The target was the PqqA binding protein from Acidocella, or possibly one domain of it: MRVTGETVPRLRRGVRRQFDKARDTAVLMAPERVVVLDEIADAIVTACDGQRNIADIVALLAARYQAPVEEIDGDVREFLEGLAESALVTL

The starting binder was a 117-residue nanobody: QVQLVESGGGLVQSGDSLRLSCTASGRSFTLSTLGWYRQAPGKRRELVADIKPSGSTNYADSVKGRFTISRDNTKDTVYLQMNSLKPEDTAVYYCNARRAPRGTEYWGKGTQVTVSS

The site comprised target residues Glu39, Ile40, Ala41, Ile44, Tyr65, Glu71, Ile72, Asp75, Glu78 and Phe79 in helices, and Asp38, Gln66, Ala67 and Pro68 in loops. It thus mixed hydrophobic side chains with several acidic ones. All structures and binding outcomes came from computation, with nothing measured.

Residues are numbered sequentially along each chain, without an antibody numbering scheme. All substitutions were in the nanobody, and the residues they contacted were the target's. Each mutant was built from and compared with the reference, the best design up to that point.

## Mutant 1

Ala100 to Gln replaced a small CDR3 residue that rested against target Asp38. The mutant was predicted to bind far better and became the reference. Gln100 kept that contact, packed against Ile40 and hydrogen-bonded to the backbone of Glu39 and Ile40, while nanobody Pro53 gained contact with Glu39. The longer side chain probably brought its amide within reach of main-chain groups that alanine could not engage.

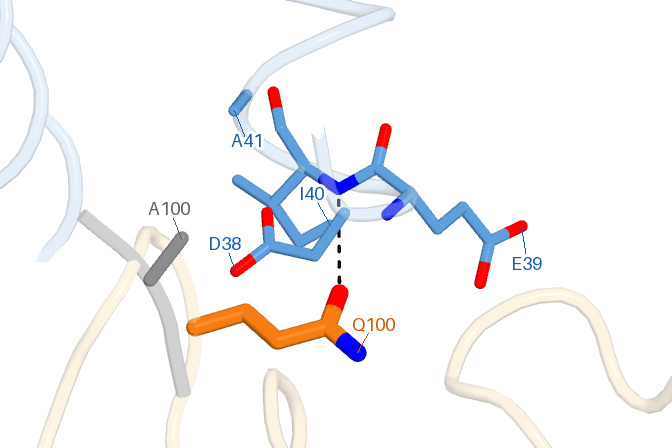
Ala100 to Gln beside target Asp38, Glu39, Ile40 and Ala41, with the old side chain in gray, the new one in orange and target residues in blue. Each close-up shows one of several predicted models, with close polar atoms joined by dashes; only those that persist from model to model count as bonds in the text.

## Mutant 2

Leu31 to Asn, Ser54 to Leu and Pro101 to Asn changed all three CDRs. Leu31 had packed against target Ile40, Tyr65, Ala67 and Ile72; Ser54 had hydrogen-bonded to Glu39; and Pro101 had contacted Ile40, Ala41, Ile44 and Phe79. The calculation strongly disfavored the mutant and could not place it reliably on the target. Putting amides against two hydrophobic patches while removing a hydrogen-bonding hydroxyl was a plausible cause.

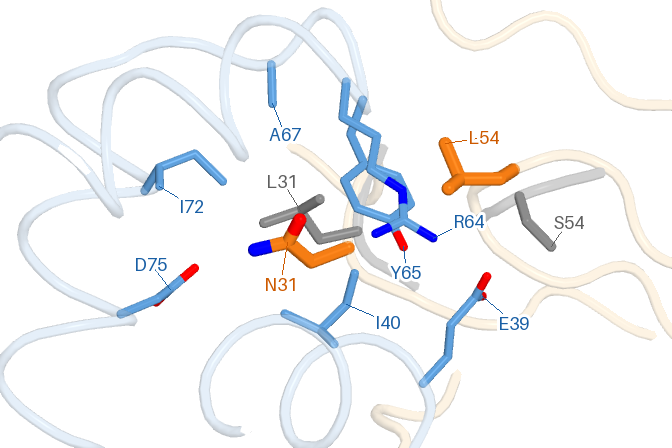
Leu31 to Asn and Ser54 to Leu, laid onto the reference pose near target Glu39, Ile40, Tyr65 and Ile72.

## Mutant 3

Thr33 to Val was combined with Gln100 to Asn and Pro101 to Leu. Thr33 had no persistent contact, Gln100 bonded to the target backbone, and Pro101 lay on the patch around Phe79. Predicted binding was far worse. Val33 stayed off the target, Asn100 reached only Asp38, and Leu101 exchanged Ile44 for Asp75. The shorter amide may have fallen short of Glu39 and Ile40, although its effect was not isolated.

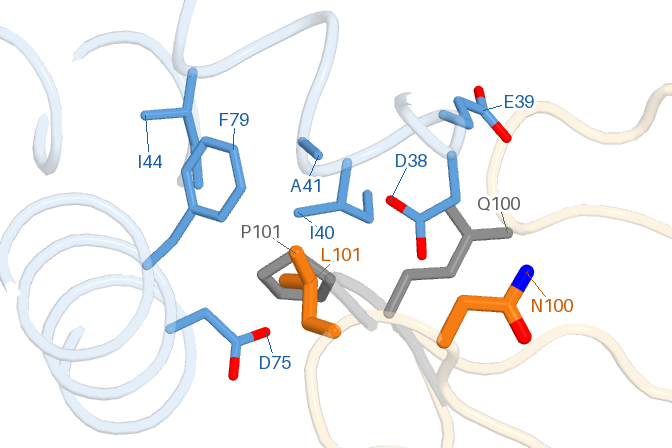
Pro101 to Leu and Gln100 to Asn with target Asp38, Glu39, Ile40 and Phe79.

## Mutant 4

Arg99 to Phe and Pro101 to Leu altered, respectively, a salt bridge to target Asp75 and the packing around Phe79. The pair was predicted to destabilize the complex greatly. Phe99 found no lasting partner. Leu101 retained proline's contacts and added Asp75, but nanobody Gln100 lost its bond to the Glu39 backbone. The extra packing apparently did not offset the lost polar interactions.

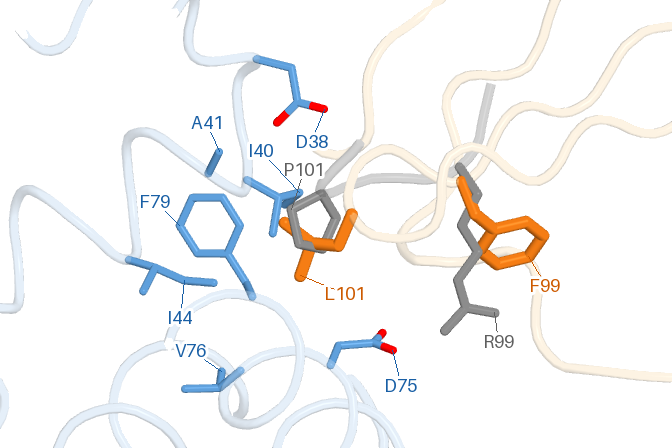
Pro101 to Leu and Arg99 to Phe with target Ile40, Ile44, Asp75 and Phe79.

## Mutant 5

Arg99 to Phe was paired with Arg102 to Lys. Arg99 had formed a salt bridge with target Asp75, while Arg102 had touched Phe79 and bonded through its backbone to Asp38. This mutant was heavily disfavored by the calculation. Phe99 lay against Asp75 and Lys102 against Glu78, and nanobody Gln100 lost both backbone bonds and its Ile40 packing. An aromatic ring was probably a poor replacement for a charged partner, and CDR3 may have shifted.

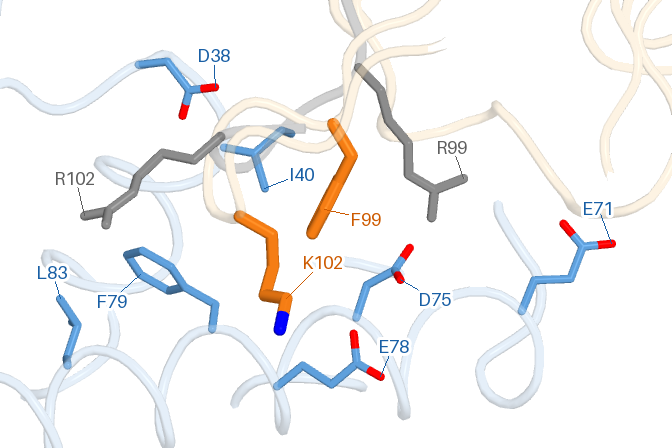
Arg102 to Lys and Arg99 to Phe with target Asp38, Asp75, Glu78 and Phe79.

## Mutant 6

Pro101 to Leu was made alone, at the contact with target Ile40, Ala41, Ile44 and Phe79. It was predicted to bind far worse. Leu101 touched Ile40, Asp75 and Phe79 and gained a backbone bond to Asp38, but neighboring Gln100 lost its hold on Glu39 and Ile40. In this background, the proline ring may have kept the loop in a shape that positioned the glutamine. This substitution could also have accounted for the losses in mutants 3 and 4.

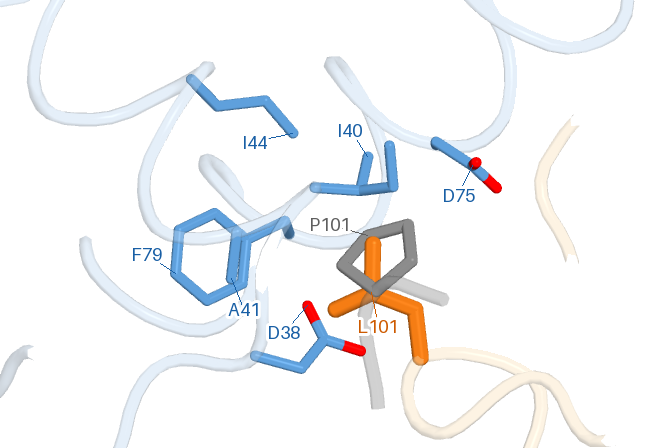
Pro101 to Leu with target Asp38, Ile40, Ile44, Asp75 and Phe79.

## Mutant 7

Thr30 to Gly accompanied Pro101 to Leu and Arg102 to Lys. Thr30 had packed against target Ala67, Pro101 against the hydrophobic patch, and Arg102 against Phe79, with a backbone bond to Asp38. The calculation favored the combination, which became the reference.

Gly30 only grazed Tyr65 and Ala67, and nanobody framework residue Asn73 gained a bond to the Tyr65 backbone. Leu101 covered proline's patch plus Asp75 and bonded to Asp38, Lys102 formed a salt bridge with Glu78, and Gln100 kept its bonds. Comparison with mutant 6 indicated that Gly30, Lys102 or both made the difference, perhaps by letting the loops settle around the leucine.

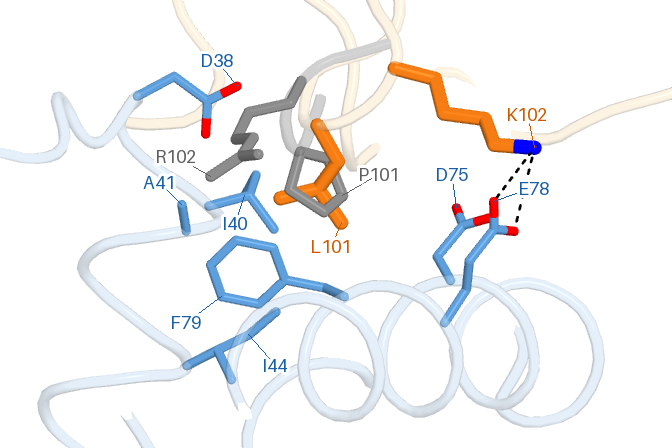
Pro101 to Leu and Arg102 to Lys with target Asp38, Ile40, Glu78 and Phe79.

## Mutant 8

Phe29 to Ile, Thr33 to Ile and Ser56 to Gly involved two CDR1 residues without regular target contact and a CDR2 serine that brushed Glu39. The mutant was predicted to bind better, and all three were carried forward. None of the new residues touched the target consistently. Nanobody Pro53 regained contact with Glu39, while Lys52 and Gln100 lost theirs. The contacts did not explain the gain.

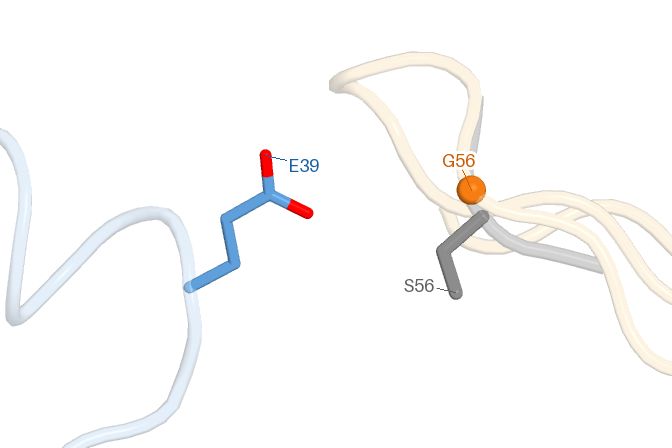
Ser56 to Gly near target Glu39.

## Mutant 9

Ser54 to Pro replaced a residue whose backbone and side chain both hydrogen-bonded to target Glu39. It was predicted to destabilize the complex. Pro54 packed against Tyr65 instead, and adjacent Pro53 also lost Glu39. Proline has neither a hydroxyl nor a backbone NH to offer a carboxylate, which probably explained the decline.

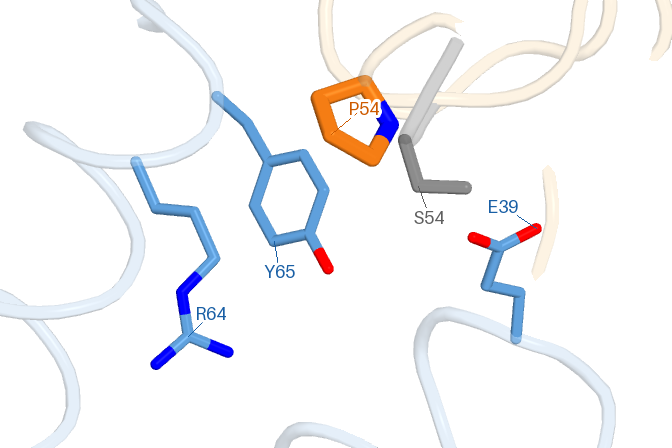
Ser54 to Pro with target Glu39, Arg64 and Tyr65.

## Mutant 10

Gly30 to Tyr and Leu101 to Val changed a glancing contact with target Tyr65 and Ala67 and the broad contact around Phe79. Predicted binding fell sharply. Tyr30 packed along Gln66, Ala67 and Pro68, but nanobody Ser28 lost Pro68 and Asn73 lost its bond to Tyr65. Val101 no longer reached Ile44 or Asp75. The ring may have crowded the target loop while valine underfilled the patch.

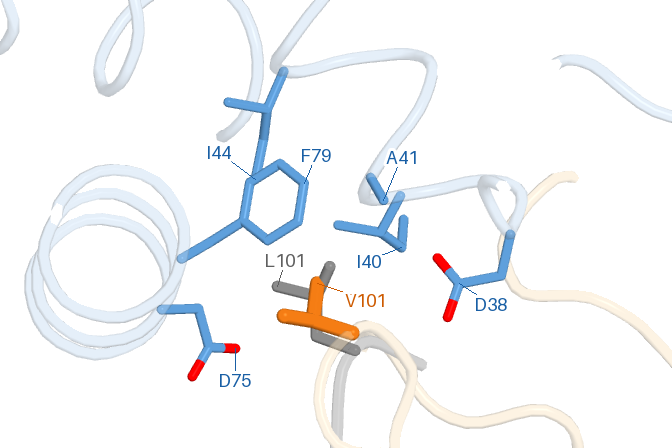
Leu101 to Val with target Ile40, Ala41, Ile44 and Phe79.

## Mutant 11

Leu34 to Val, Arg99 to Asn and Lys102 to Arg were made together. Leu34 had no steady partner, Arg99 formed salt bridges with target Glu71 and Asp75, and Lys102 with Glu78. The calculation strongly disfavored the mutant. Val34 remained out of contact, Asn99 hydrogen-bonded to Asp75, and Arg102 paired with Asp75 and Glu78. Nanobody Leu101 lost Asp38 and Ala41 and gained Val76, suggesting that the new charge pattern displaced CDR3.

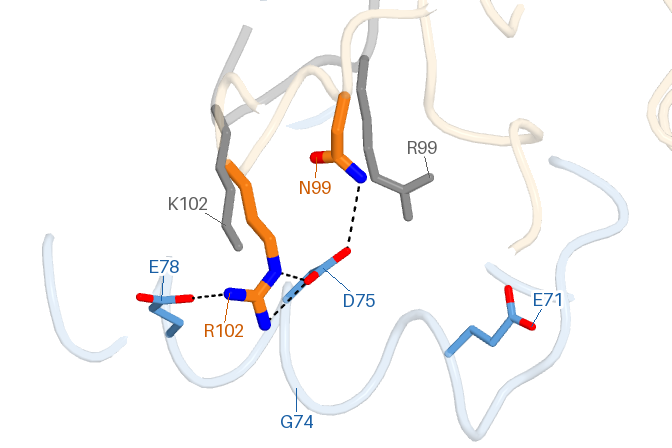
Lys102 to Arg and Arg99 to Asn with target Glu71, Asp75 and Glu78.

## Mutant 12

Leu31 to Met and Pro53 to Leu affected two residues that shared target Ile40 and Tyr65; Leu31 also touched Ile72, and Pro53 touched Glu39. The mutant was predicted to bind worse. Met31 traded Tyr65 for Asp75, whereas Leu53 kept proline's contacts and added a backbone bond to Glu39. Poorer coverage of Tyr65 or a looser CDR2 may have outweighed that bond.

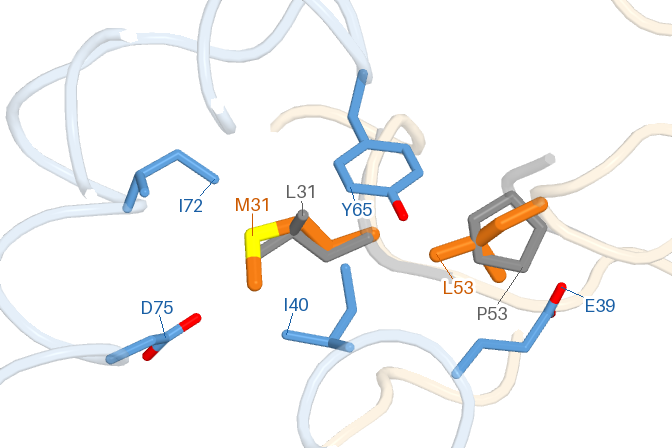
Pro53 to Leu and Leu31 to Met with target Glu39, Ile40, Tyr65 and Ile72.

## Mutant 13

Arg27 to Pro, Leu31 to Phe and Leu101 to Met replaced an arginine that skimmed target Glu71 and Asp75 and the leucines on both hydrophobic patches. A large destabilization was predicted. Pro27 grazed Glu71, Phe31 added Leu61 to its contacts, and Met101 matched leucine's. However, nanobody Ser28 lost Pro68 and Arg99 lost its salt bridge to Glu71. The proline or the bulkier ring may have displaced CDR1.

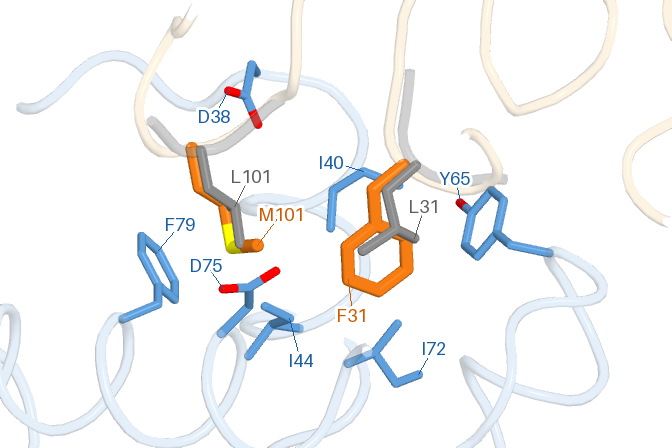
Leu101 to Met and Leu31 to Phe with target Ile40, Tyr65, Ile72 and Phe79.

## Mutant 14

Arg99 to Tyr, Leu101 to Val and Lys102 to Glu changed CDR3 residues that engaged target Glu71 and Asp75, the Phe79 patch, and Glu78, respectively. The mutant was predicted to bind far worse. Tyr99 made no stable contact, Val101 lost Asp38, Ala41 and Ile44, and Glu102 sat close to Asp75 and Glu78. Replacing attraction with repulsion along this acidic helix probably contributed.

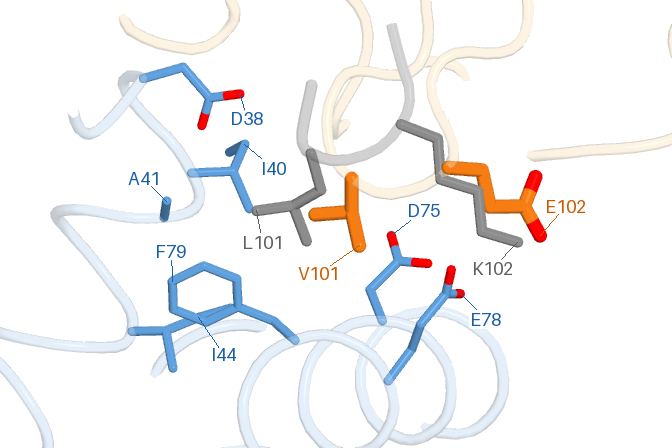
Leu101 to Val and Lys102 to Glu with target Ile40, Asp75, Glu78 and Phe79.

## Mutant 15

Leu31 to Asn, Arg99 to Leu and Leu101 to Val altered the contacts with target Ile40, Tyr65 and Ile72, with Glu71 and Asp75, and with the Phe79 patch. The calculation disfavored them by a wide margin and left the binding orientation uncertain. A polar group facing hydrophobic residues, a hydrocarbon facing acids and a shortened side chain could each have been responsible.

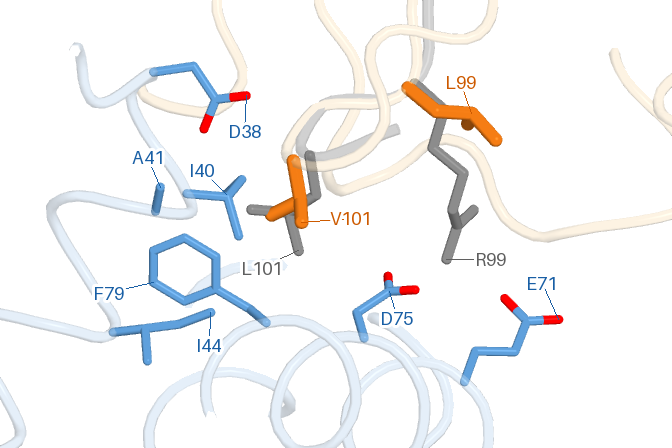
Leu101 to Val and Arg99 to Leu with target Ile40, Glu71, Asp75 and Phe79.

## Mutant 16

Ser32 to Met and Arg98 to Leu changed CDR1 and CDR3 residues that had no sustained target contact. The pair was predicted to stabilize the complex and entered the reference. Neither new residue engaged the target. Nanobody Arg27 took over the Glu71 salt bridge from Arg99, and Gln100 recovered its bond to the Glu39 backbone. The effect was presumably indirect, perhaps through packing within the nanobody's loops.

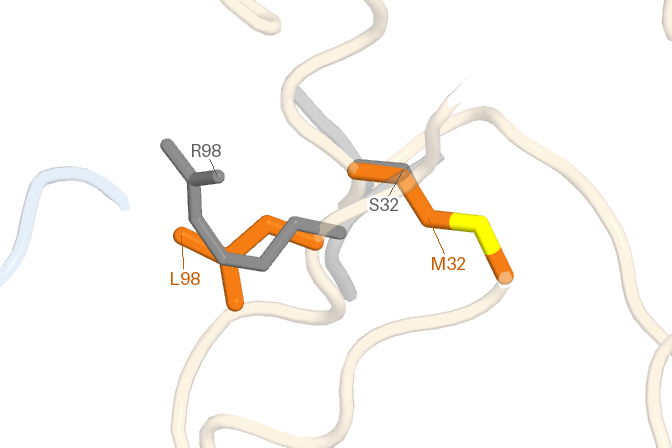
Ser32 to Met and Arg98 to Leu, with no target residue near enough to be drawn.

## Mutant 17

Arg27 to Pro was combined with Leu101 to Asp. Arg27 now formed salt bridges with target Glu71 and Asp75, and Leu101 covered Ile40, Ala41, Ile44, Asp75 and Phe79. Predicted binding was much worse, and no dependable arrangement of the complex emerged. The mutant lost a positive charge and would have put a carboxylate on a hydrophobic patch flanked by acids, both probably costly.

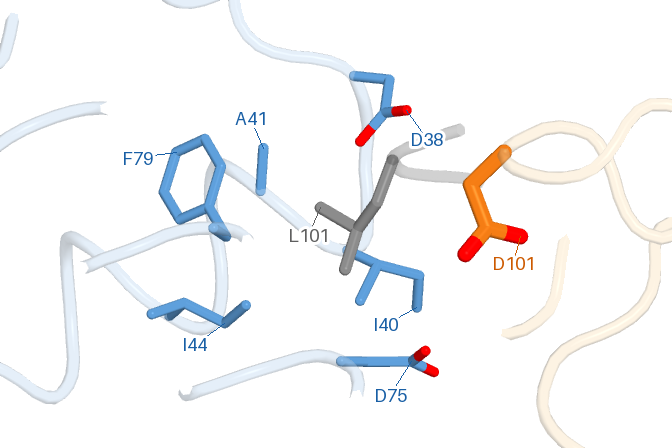
Leu101 to Asp with target Asp38, Ile40, Asp75 and Phe79.

## Mutant 18

Ser54 to Gly, Arg99 to Ser and Gln100 to Asn shortened three polar residues. Ser54 had bonded to target Glu39, Arg99 to Asp75, and Gln100 to the Glu39 backbone. The mutant was disfavored by the calculation. Gly54 kept only its backbone bond, Ser99 lost contact, and Asn100 again reached only Asp38. Nanobody Lys102 picked up Asp75, but this apparently did not compensate for the reduced reach.

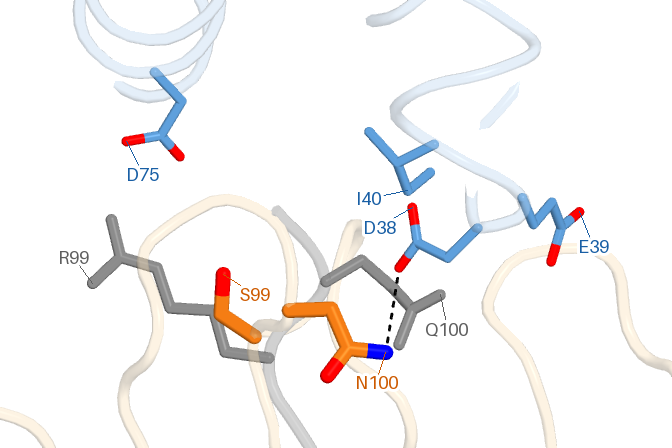
Gln100 to Asn and Arg99 to Ser with target Asp38, Glu39, Ile40 and Asp75.

## Mutant 19

Ser28 to Leu and Leu31 to Ile both lay in CDR1. Ser28 had touched target Pro68 and bonded through its backbone to Glu71, and Leu31 had packed against Ile40, Tyr65, Ile72 and Asp75. The pair was predicted to destabilize the complex severely. Leu28 merely rested on Glu71, and Ile31 lost Asp75. Nanobody Arg27 lost both salt bridges and Asn73 its Tyr65 bond, although Arg99 and Lys102 each gained a bridge. Added bulk or altered branching may have shifted CDR1.

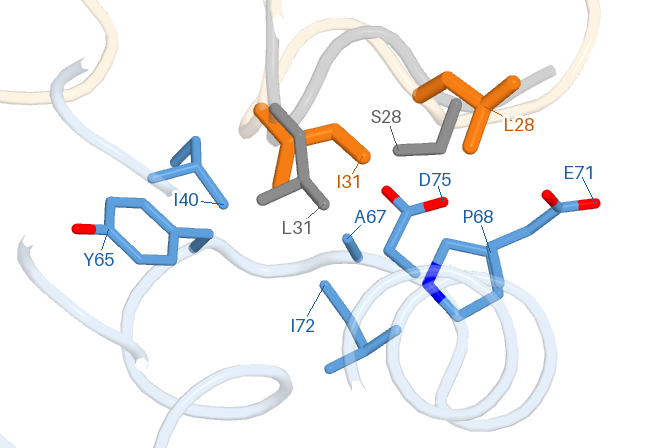
Leu31 to Ile and Ser28 to Leu with target Ile40, Tyr65, Pro68, Glu71 and Ile72.

## Final design and preferences of the site

Mutant 16 was the best design overall: QVQLVESGGGLVQSGDSLRLSCTASGRSIGLMILGWYRQAPGKRRELVADIKPSGGTNYADSVKGRFTISRDNTKDTVYLQMNSLKPEDTAVYYCNALRQLKGTEYWGKGTQVTVSS

It carried Ile29, Gly30, Met32, Ile33, Gly56, Leu98, Gln100, Leu101 and Lys102. It was predicted to bind far better than the starting nanobody, with a confidently modelled interface.

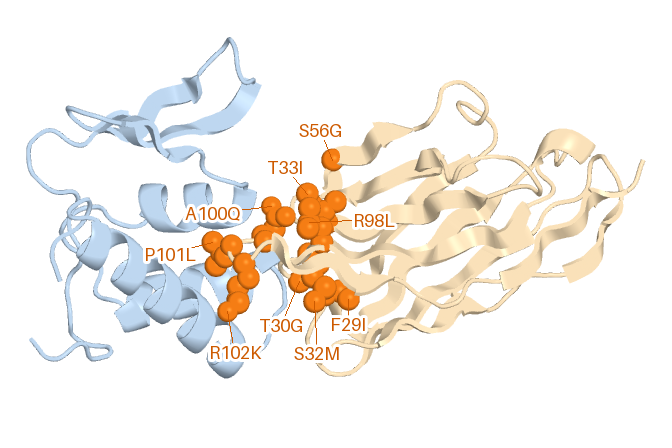
The final complex, with the target in pale blue, the nanobody in pale orange and side chains that differ from the start as orange spheres.

The predictions favored two hydrophobic anchors: nanobody Leu31 against target Ile40, Tyr65 and Ile72, and Leu101 against Ile40, Ala41, Ile44 and Phe79. Leucine at 101 was favored over proline only alongside Gly30 and Lys102. Around these anchors, the calculation preferred Gln100 reaching the target backbone at Glu39, Ser54 donating hydrogen bonds to Glu39, and positive charges at 27, 99 and 102 facing Glu71, Asp75 and Glu78. Pro53, the small residues Ser28 and Gly30, and framework Asn73 completed the fit along the target's Tyr65 to Glu71 stretch.

The clearest single effects were the predicted benefit of glutamine at 100 and the cost of proline at 54; most other preferences were inferred from combined substitutions. On that evidence, the predictions argued against polar or reshaped anchors, acidic side chains near the target's acids, removal of Arg99, shortening of Gln100, and bulky residues at 28 or 30.